# Substitutions in a minibinder against deoxyribodipyrimidine photolyase

The binder covers one face of a helix and the edge of a neighboring β-strand on deoxyribodipyrimidine photolyase from Enterobacteriaceae. The helix presents alanines and a proline among larger aliphatic and polar side chains, while the strand offers backbone groups for hydrogen bonding.

Target sequence: MATHLVWLRTDLRIHDNLALAAACRDPQAQVLALYIATPGQWREHHLAPRQAAFIASHLQSLHTALAERSIPLWVEEADDFTASVERLADFCQQHQVSHLFYNYQYEFNERQRDAAVENTLRDVICQGFDDSVLLPPGSVLDRWRRNV

Starting minibinder, 93 residues: GKEEFFERAIELVEDEDVEIYREEDYLLLQKERIFAFLKVDEDDEFSAIAVILKREGHGYQILDSSKNIPEEETAERFEEWIERFLEYVEENR

Modelled complex:
Amino acid sequence: MATHLVWLRTDLRIHDNLALAAACRDPQAQVLALYIATPGQWREHHLAPRQAAFIASHLQSLHTALAERSIPLWVEEADDFTASVERLADFCQQHQVSHLFYNYQYEFNERQRDAAVENTLRDVICQGFDDSVLLPPGSVLDRWRRNV
Amino acid sequence: GKEEFFERAIELVEDEDVEIYREEDYLLLQKERIFAFLKVDEDDEFSAIAVILKREGHGYQILDSSKNIPEEETAERFEEWIERFLEYVEENR
């Protein structure tokens, strides 16, 4: 049984999400979702309560929607983009992730981070998607909803 | 209203060695690595939200959540979530 990981960045949604749809195409695969927070305020003395409140207030709707499709949502933290690559690699190893799915980001620093991910995770099949491209109505979303 | 729901929740954990973080719109409870987040919105239409989180390593996992809890259910649902919160603490020692 393969384990697929959807690495969420700014694309915190279940609709029109190419990476999520691709991760769910194989009905035999276990699908996990991961968001890695990199906020500066997380380094203050009372980080845990502020982190928990942020996650609960901003990510609970996404968690509910993913849970209805049997997809656990994990939220982790990292100091910066370099640390987030290390966290992602550790997460993939811990959960025996075989395939990593993500939607491209086009800013310079984010592209550098994503390139570093592909260079670091050599045992993981990484698949990036250009979700700025319109999908035909009903194609991917219909299969995804019927399979969940 | 909102104040009564939060005061009741605090009363239920009074002897449980729970850290309590109270803000205007939400109550956050923490024991060990488990958090319970309880929020009430009273603007146009009453609704309440409940979330349970587990801190694990460098991150958090949302263990359970419920939203759009109506006013007439909120007292009972918050009590159930407090009980589930304490159960998760025991299960994750």
């Amino acid at each position: 049984m393969a384990t697929h990981l959807v690495w969420l960045r700014t694309d915190l949604r279940i609709h029109d999400n190419l990476a999520l749809a691709a991760a769910c195409r194989d009905p035999q695969a276990q699908v996990l979702a991961l968001y890695i927070a990199t906020p500066g305020q997380w380094r203050e003395h009372h980080l845990a309560p502020r982190q928990a409140a942020f996650i609960a207030s901003h990510l609970q709707s996404l968690h509910t929607a993913l849970a209805e499709r049997s997809i656990p949502l994990w939220v982790e933290e990292a100091d910066d983009f370099t640390a987030s690559v290390e966290r992602l690699a550790d997460f993939c190893q811990q959960h025996q992730v075989s395939h990593l799915f993500y939607n491209y980001q086009y800013e310079f620093n984010e592209r550098q981070r994503d390139a570093a991910v592909e260079n670091t995770l050599r045992d993981v099949i990484c698949q990036g998607f250009d979700d700025s491209v319109l999908l035909p109505p009903g194609s991917v979303l219909d299969r995804w909803r019927r399979n969940v | 209203g909102k104040e009564e729901f939060f005061e009741r929740a605090i009363e239920l954990v009074e002897d449980e060695d729970v850290e309590i973080y109270r803000e205007e719109d939400y109550l956050l409870l923490q024991k060990e690595r488990i958090f319970a987040f309880l929020k009430v919105d009273e603007d146009d239409e009453f609704s309440a939200i409940a979330v349970i989180l587990k801190r694990e390593g460098h991150g958090y996992q949302i263990l359970d959540s419920s939203k759009n809890i109506p006013e007439e259910e909120t007292a009972e649902r918050f009590e159930e979530w407090i009980e589930r919160f304490l159960e998760y603490v025991e299960e994750n020692r």

Every structure described here, like every gain, loss or unchanged result, is a computational estimate and not a measurement. Each candidate is made from the current lead, meaning the best design so far, and is compared with it.

## K67P

Binder Lys67 lies in a loop, and its contacts are unknown because the starting design has no reliable placement on the target. Proline here is predicted to stabilize the complex. Pro67 only grazes target Gln60, so the benefit may come from a stiffer loop more than from direct contact. This candidate becomes the current lead.

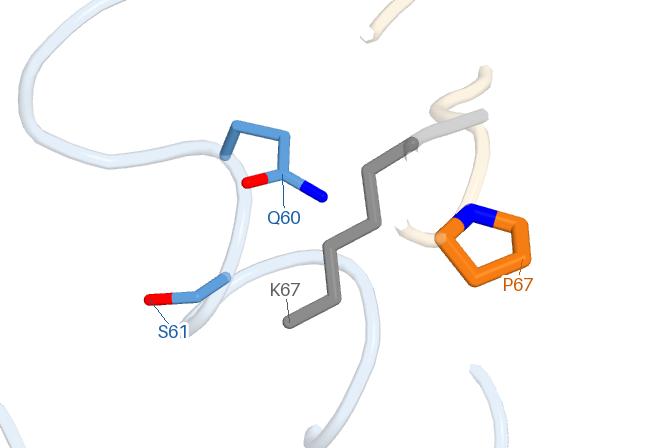
K67P is shown with target Gln60 and Ser61, with the old side chain in gray, the new one in orange and target residues in blue. In every panel, a dashed line is a polar contact in that particular model; some don't hold up in repeat predictions, and the text doesn't count them.

## F37E

Phe37, on the binder's third strand, rests against Ala53, Ala56 and Ser57 of the target helix. With glutamate, computed binding goes down sharply. No dependable binding arrangement remains, probably because these small residues suit an aromatic cover and cannot compensate a buried charge.

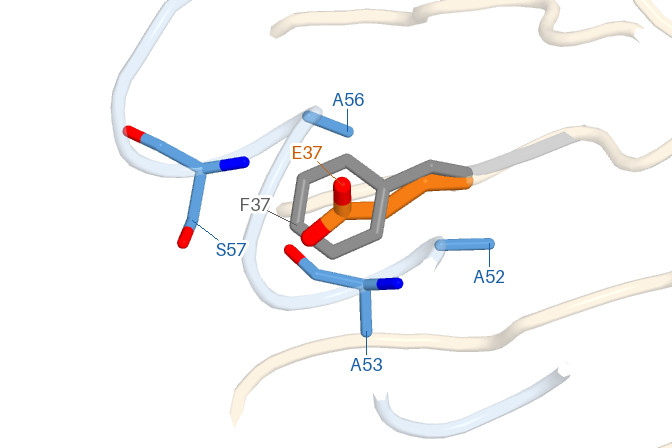
F37E is overlaid on the earlier design's pose beside target Ala52, Ala53, Ala56 and Ser57.

## V51L

Val51, on the binder's fourth strand, contacts target Ala56 and Gln60. Leucine makes the modelled interaction weaker. Leu51 keeps only Gln60, and the binder shifts: its Phe35 loses target Ala48 and Ala52, and its Phe37 loses target Ser57. Binder Ile49 gains target Ala56, and binder Ile62 gains target Leu73 and Val75, but the longer side chain appears to disturb more than it adds.

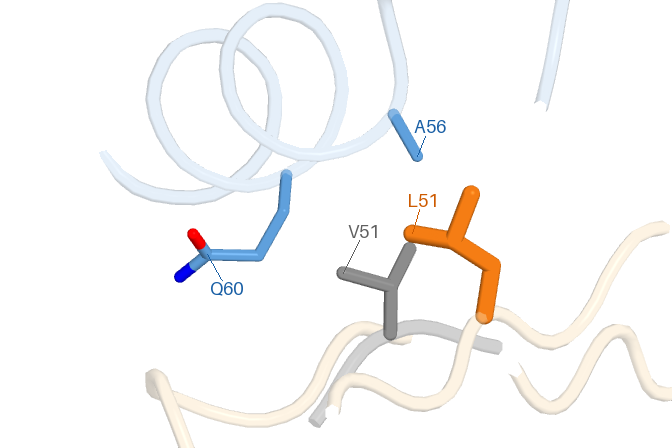
V51L is shown with target Ala56 and Gln60.

## Y21F/F35Q

Binder Tyr21, on the first strand, touches target Pro49, while binder Phe35, on the third, covers target Ala48, Pro49 and Ala52. The modelled interface deteriorates, and the candidate cannot be placed reliably. Trading a ring for a polar amide over this nonpolar patch is a plausible cause, although neither substitution is tested alone.

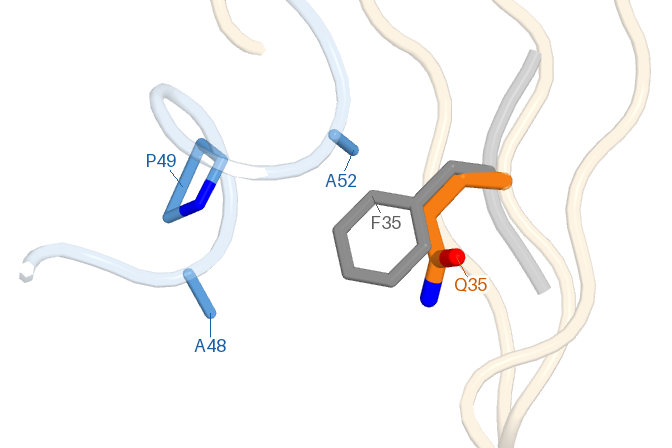
F35Q is shown with target Ala48, Pro49 and Ala52.

## Q61L/S65Q

On the binder's fifth strand, Gln61 lies against target Trp74, and Ser65 touches target His63 and hydrogen bonds to it and to Thr64. The pair is predicted to destabilize the complex greatly, leaving the binder's position uncertain. Glutamine may be too long to reproduce serine's hydrogen bonds, but Leu61 could also contribute.

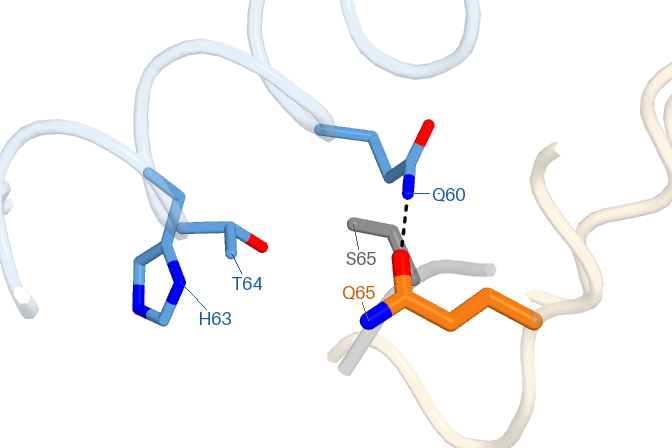
S65Q is shown with target Gln60, His63 and Thr64.

## V51M/I62S

Binder Val51 sits against target Ala56 and Gln60. Ile62, on the binder's fifth strand, contacts target Ile55 and His63, and its backbone hydrogen bonds to His63 and to the backbone of target Leu73. Computed binding goes down steeply, and no clear docking emerges. Serine probably gives up hydrophobic packing, while methionine may crowd the helix.

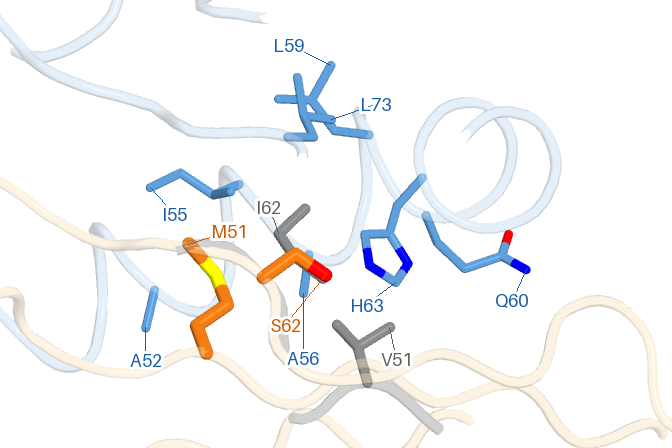
V51M/I62S is overlaid on the earlier design's pose beside target Ala52, Ile55, Ala56, Leu59, Gln60, His63 and Leu73.

## L28M/L63D

Leu28, on the binder's second strand, meets target Pro49, and Leu63, on its fifth, only brushes target His63. The modelled interaction gets much weaker, with no trustworthy placement. These sparse contacts do not explain so large a loss, though aspartate's poor suitability for β-strands might.

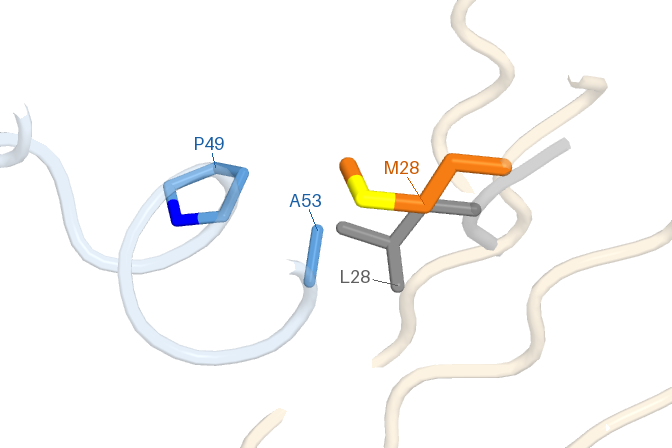
L28M is overlaid on the earlier design's pose beside target Pro49 and Ala53.

## H58R/Y60W

Binder His58, in a loop, pairs its backbone with that of target Glu77, and both touches and hydrogen bonds to target Arg87. Tyr60, on the binder's fifth strand, lies against target Gln51, Ala52 and Ile55, with hydrogen bonds to Gln51 and the backbones of target Ala48 and Val75. The modelled interface improves, and both substitutions join the current lead.

Arg58 forms a salt bridge with Glu77, though it sits near the like charge of Arg87. Trp60 trades the hydrogen bond to Ala48 for packing against it and keeps the other contacts, while binder Leu28 now also reaches target Ala52. The charge pair, the broader ring or both could account for the gain.

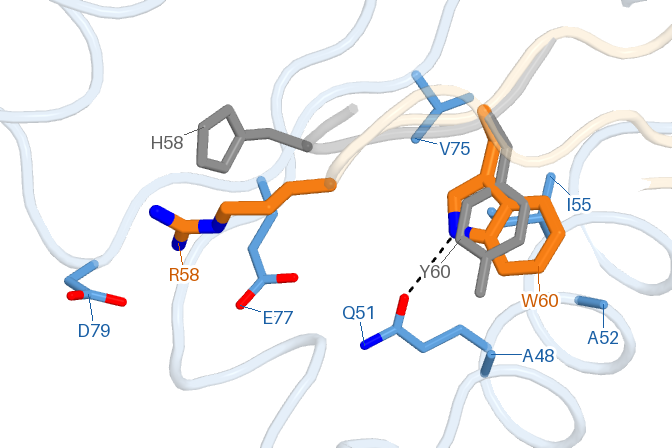
H58R/Y60W is shown with target Ala48, Gln51, Ala52, Ile55, Val75, Glu77 and Asp79.

## Y26L

Tyr26, on the binder's second strand, covers target Ala53. Leucine is predicted to destabilize the complex severely. Leu26 makes no consistent contact with the target, which suggests that the ring's reach is needed to meet so small a residue.

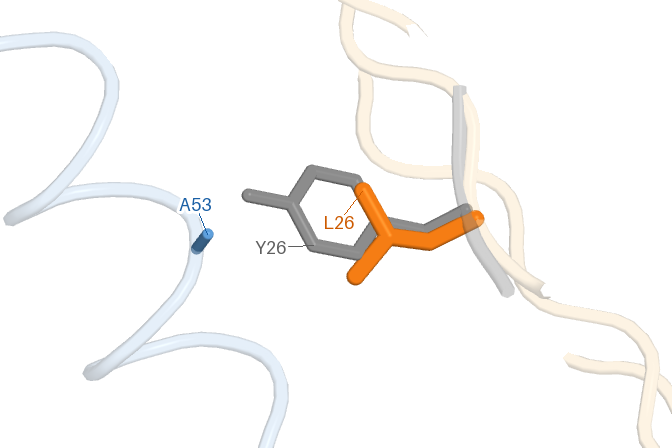
Y26L is shown with target Ala53.

## L28Q/L53V

Binder Leu28 contacts target Pro49 and Ala52, and binder Leu53, on the fourth strand, contacts target Ala52 and Ile55. The modelled interface deteriorates badly, and the binding arrangement becomes undefined. Added polarity at one position and a shorter side chain at the other could each loosen the hydrophobic cover over the helix.

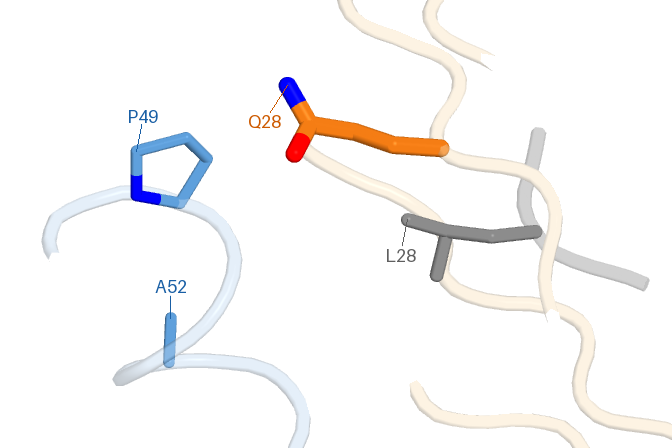
L28Q is shown with target Pro49 and Ala52.

## Y21L/E56I

Binder Tyr21 rests on target Pro49, and Glu56, on the binder's fourth strand, lies against target Trp74. Computed binding goes down. Leu21 scarcely reaches Pro49, Ile56 still meets Trp74, and binder Ile62 loses its backbone hydrogen bond with target Leu73. Losing the ring against proline is a likely factor, but the two substitutions are not separated.

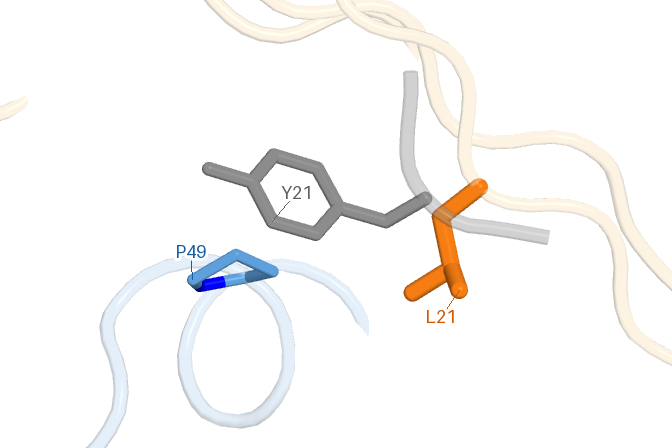
Y21L is shown with target Pro49.

## I49F/I62L

Ile49, on the binder's fourth strand, touches target Gln60, and binder Ile62 sits against target Ile55 and His63. The modelled interaction gets much stronger, making this candidate the current lead.

Phe49 still contacts Gln60. Leu62 retains the earlier packing and backbone hydrogen bonds and also reaches target Leu59 and Leu73. Leucine branches farther from the backbone than isoleucine and may fit the hydrophobic groove between helix and strand better, although Phe49 may share the credit.

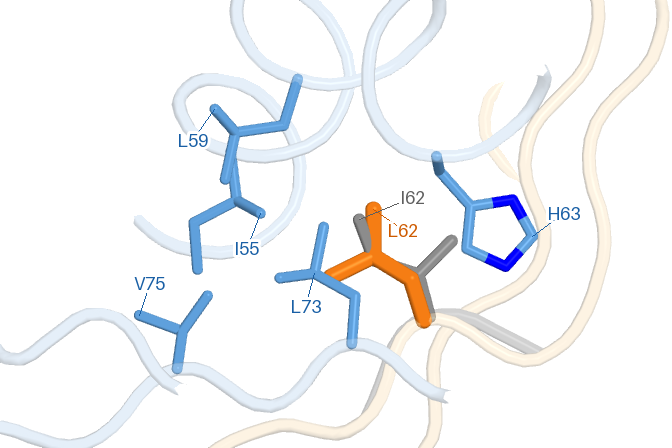
I62L is shown with target Ile55, Leu59, His63, Leu73 and Val75.

## L62N

Binder Leu62 is nestled among target Ile55, Leu59, His63 and Leu73. With asparagine, computed binding goes down by a wide margin, and the binder has no settled position. The two side chains branch alike, so the loss points to a need for nonpolar character in this groove.

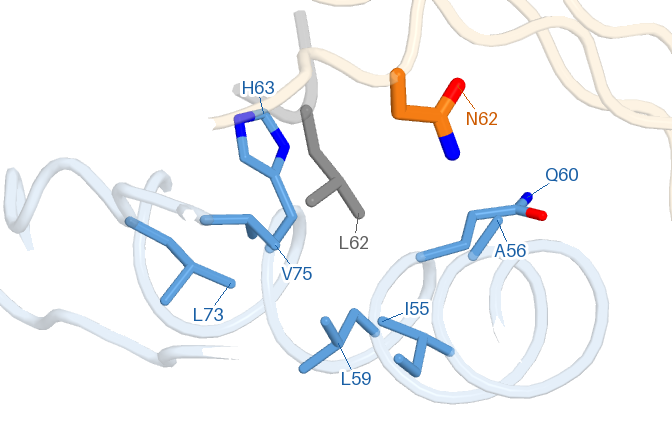
L62N is shown with target Ile55, Ala56, Leu59, Gln60, His63, Leu73 and Val75.

## Y26R/L28S

Binder Tyr26 covers target Ala53, and binder Leu28 covers target Pro49 and Ala52. Together the substitutions are predicted to destabilize the complex greatly, and no reliable docking remains. Charged and small polar side chains are probably poor partners for this nonpolar stretch, though their separate effects are unknown.

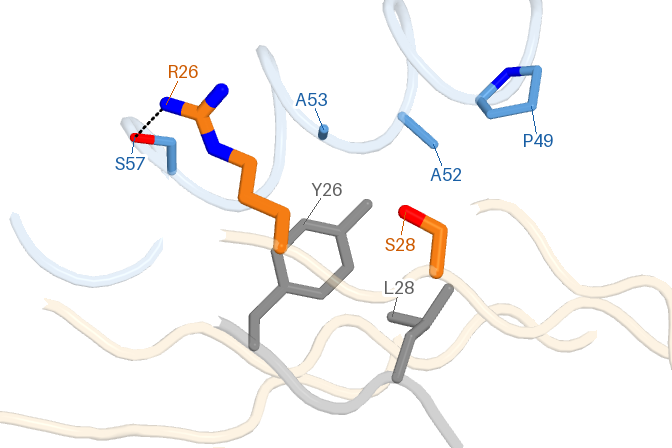
Y26R/L28S is shown with target Pro49, Ala52, Ala53 and Ser57.

## L53Y

Binder Leu53 fits against target Ala52 and Ile55. Under tyrosine, the modelled interface deteriorates sharply. The candidate cannot be positioned with confidence, plausibly because the rigid ring and its hydroxyl do not fit the space that leucine occupies.

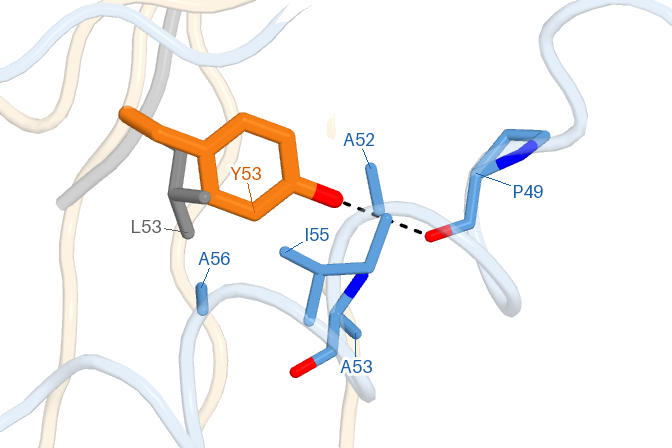
L53Y is shown with target Pro49, Ala52, Ala53, Ile55 and Ala56.

## Y26E/L53A

Binder Tyr26 meets target Ala53, and binder Leu53 meets target Ala52 and Ile55. The modelled interaction gets far weaker. Glu26 only skims target Ala53 and Ser57, the binder's new Ala53 has no lasting target contact, and binder Phe37 loses target Ser57. Both substitutions remove packing from the helix, so both probably contribute.

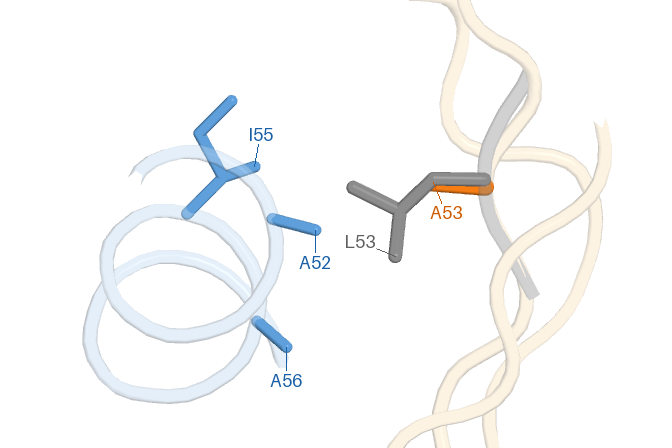
L53A is shown with target Ala52, Ile55 and Ala56.

## F37W/L63N

Binder Phe37 spans target Ala53, Ala56 and Ser57, while binder Leu63 makes marginal contact with target His63. Computed binding goes down heavily, and the geometry of the complex is unresolved. Tryptophan may be too bulky here, or binder position 63 may need a nonpolar residue, as L28M/L63D could also suggest.

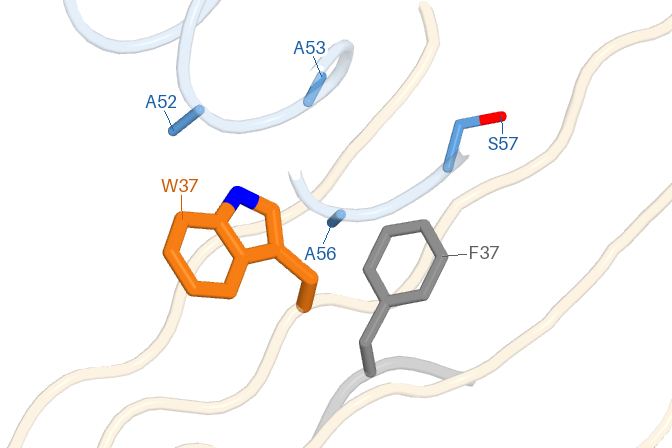
F37W is shown with target Ala52, Ala53, Ala56 and Ser57.

## E56F

Binder Glu56 lies alongside target Trp74. With phenylalanine, computed binding is essentially unchanged, and the current lead keeps glutamate. Phe56 touches the same tryptophan, suggesting that this contact depends little on charge or aromatic character.

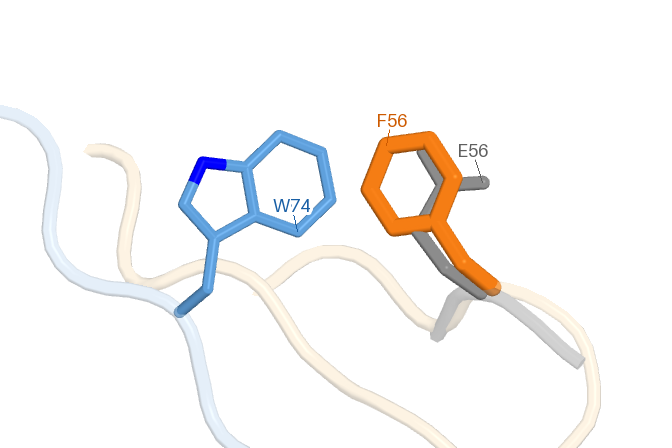
E56F is shown with target Trp74.

## The final design and what the predictions favor

The best design is the I49F/I62L candidate, which also carries K67P and H58R/Y60W. Its modelled interaction is far stronger than that of the starting design, and its interface is predicted with confidence.

Final sequence: GKEEFFERAIELVEDEDVEIYREEDYLLLQKERIFAFLKVDEDDEFSAFAVILKREGRGWQLLDSSPNIPEEETAERFEEWIERFLEYVEENR

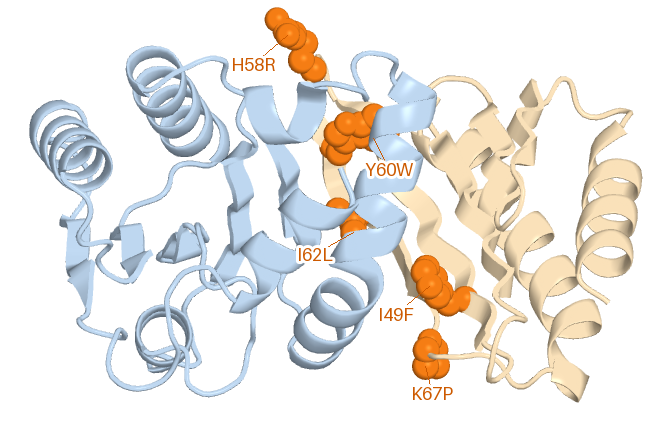
The final complex shows the target in pale blue and the binder in pale orange, with side chains that differ from the start as orange spheres.

The predictions favor a closely fitted hydrophobic sheet over the target helix. Aromatic binder residues Tyr21, Tyr26, Phe35 and Phe37, together with Leu28, cover target Pro49 and the surrounding alanines. Size matters nearby: binder position 51 prefers valine to leucine, and position 53 prefers leucine to tyrosine. Binder Leu62 supplies an aliphatic side chain to the groove lined by target Ile55, Leu59 and Leu73, and is favored in combination with binder Phe49.

Along the target strand, the favored arrangement pairs the backbones of binder Trp60 and Leu62 with target Val75 and Leu73. Polar contacts flank this pairing, with binder Arg58 meeting target Glu77 and the short binder Ser65 bonding to target His63 and Thr64. Proline is favored at binder loop position 67, while position 56 accepts glutamate or phenylalanine.

The predictions argue against placing charged or polar side chains on the nonpolar face, replacing its aromatic rings with shorter residues, or adding bulk where valine and leucine already fit.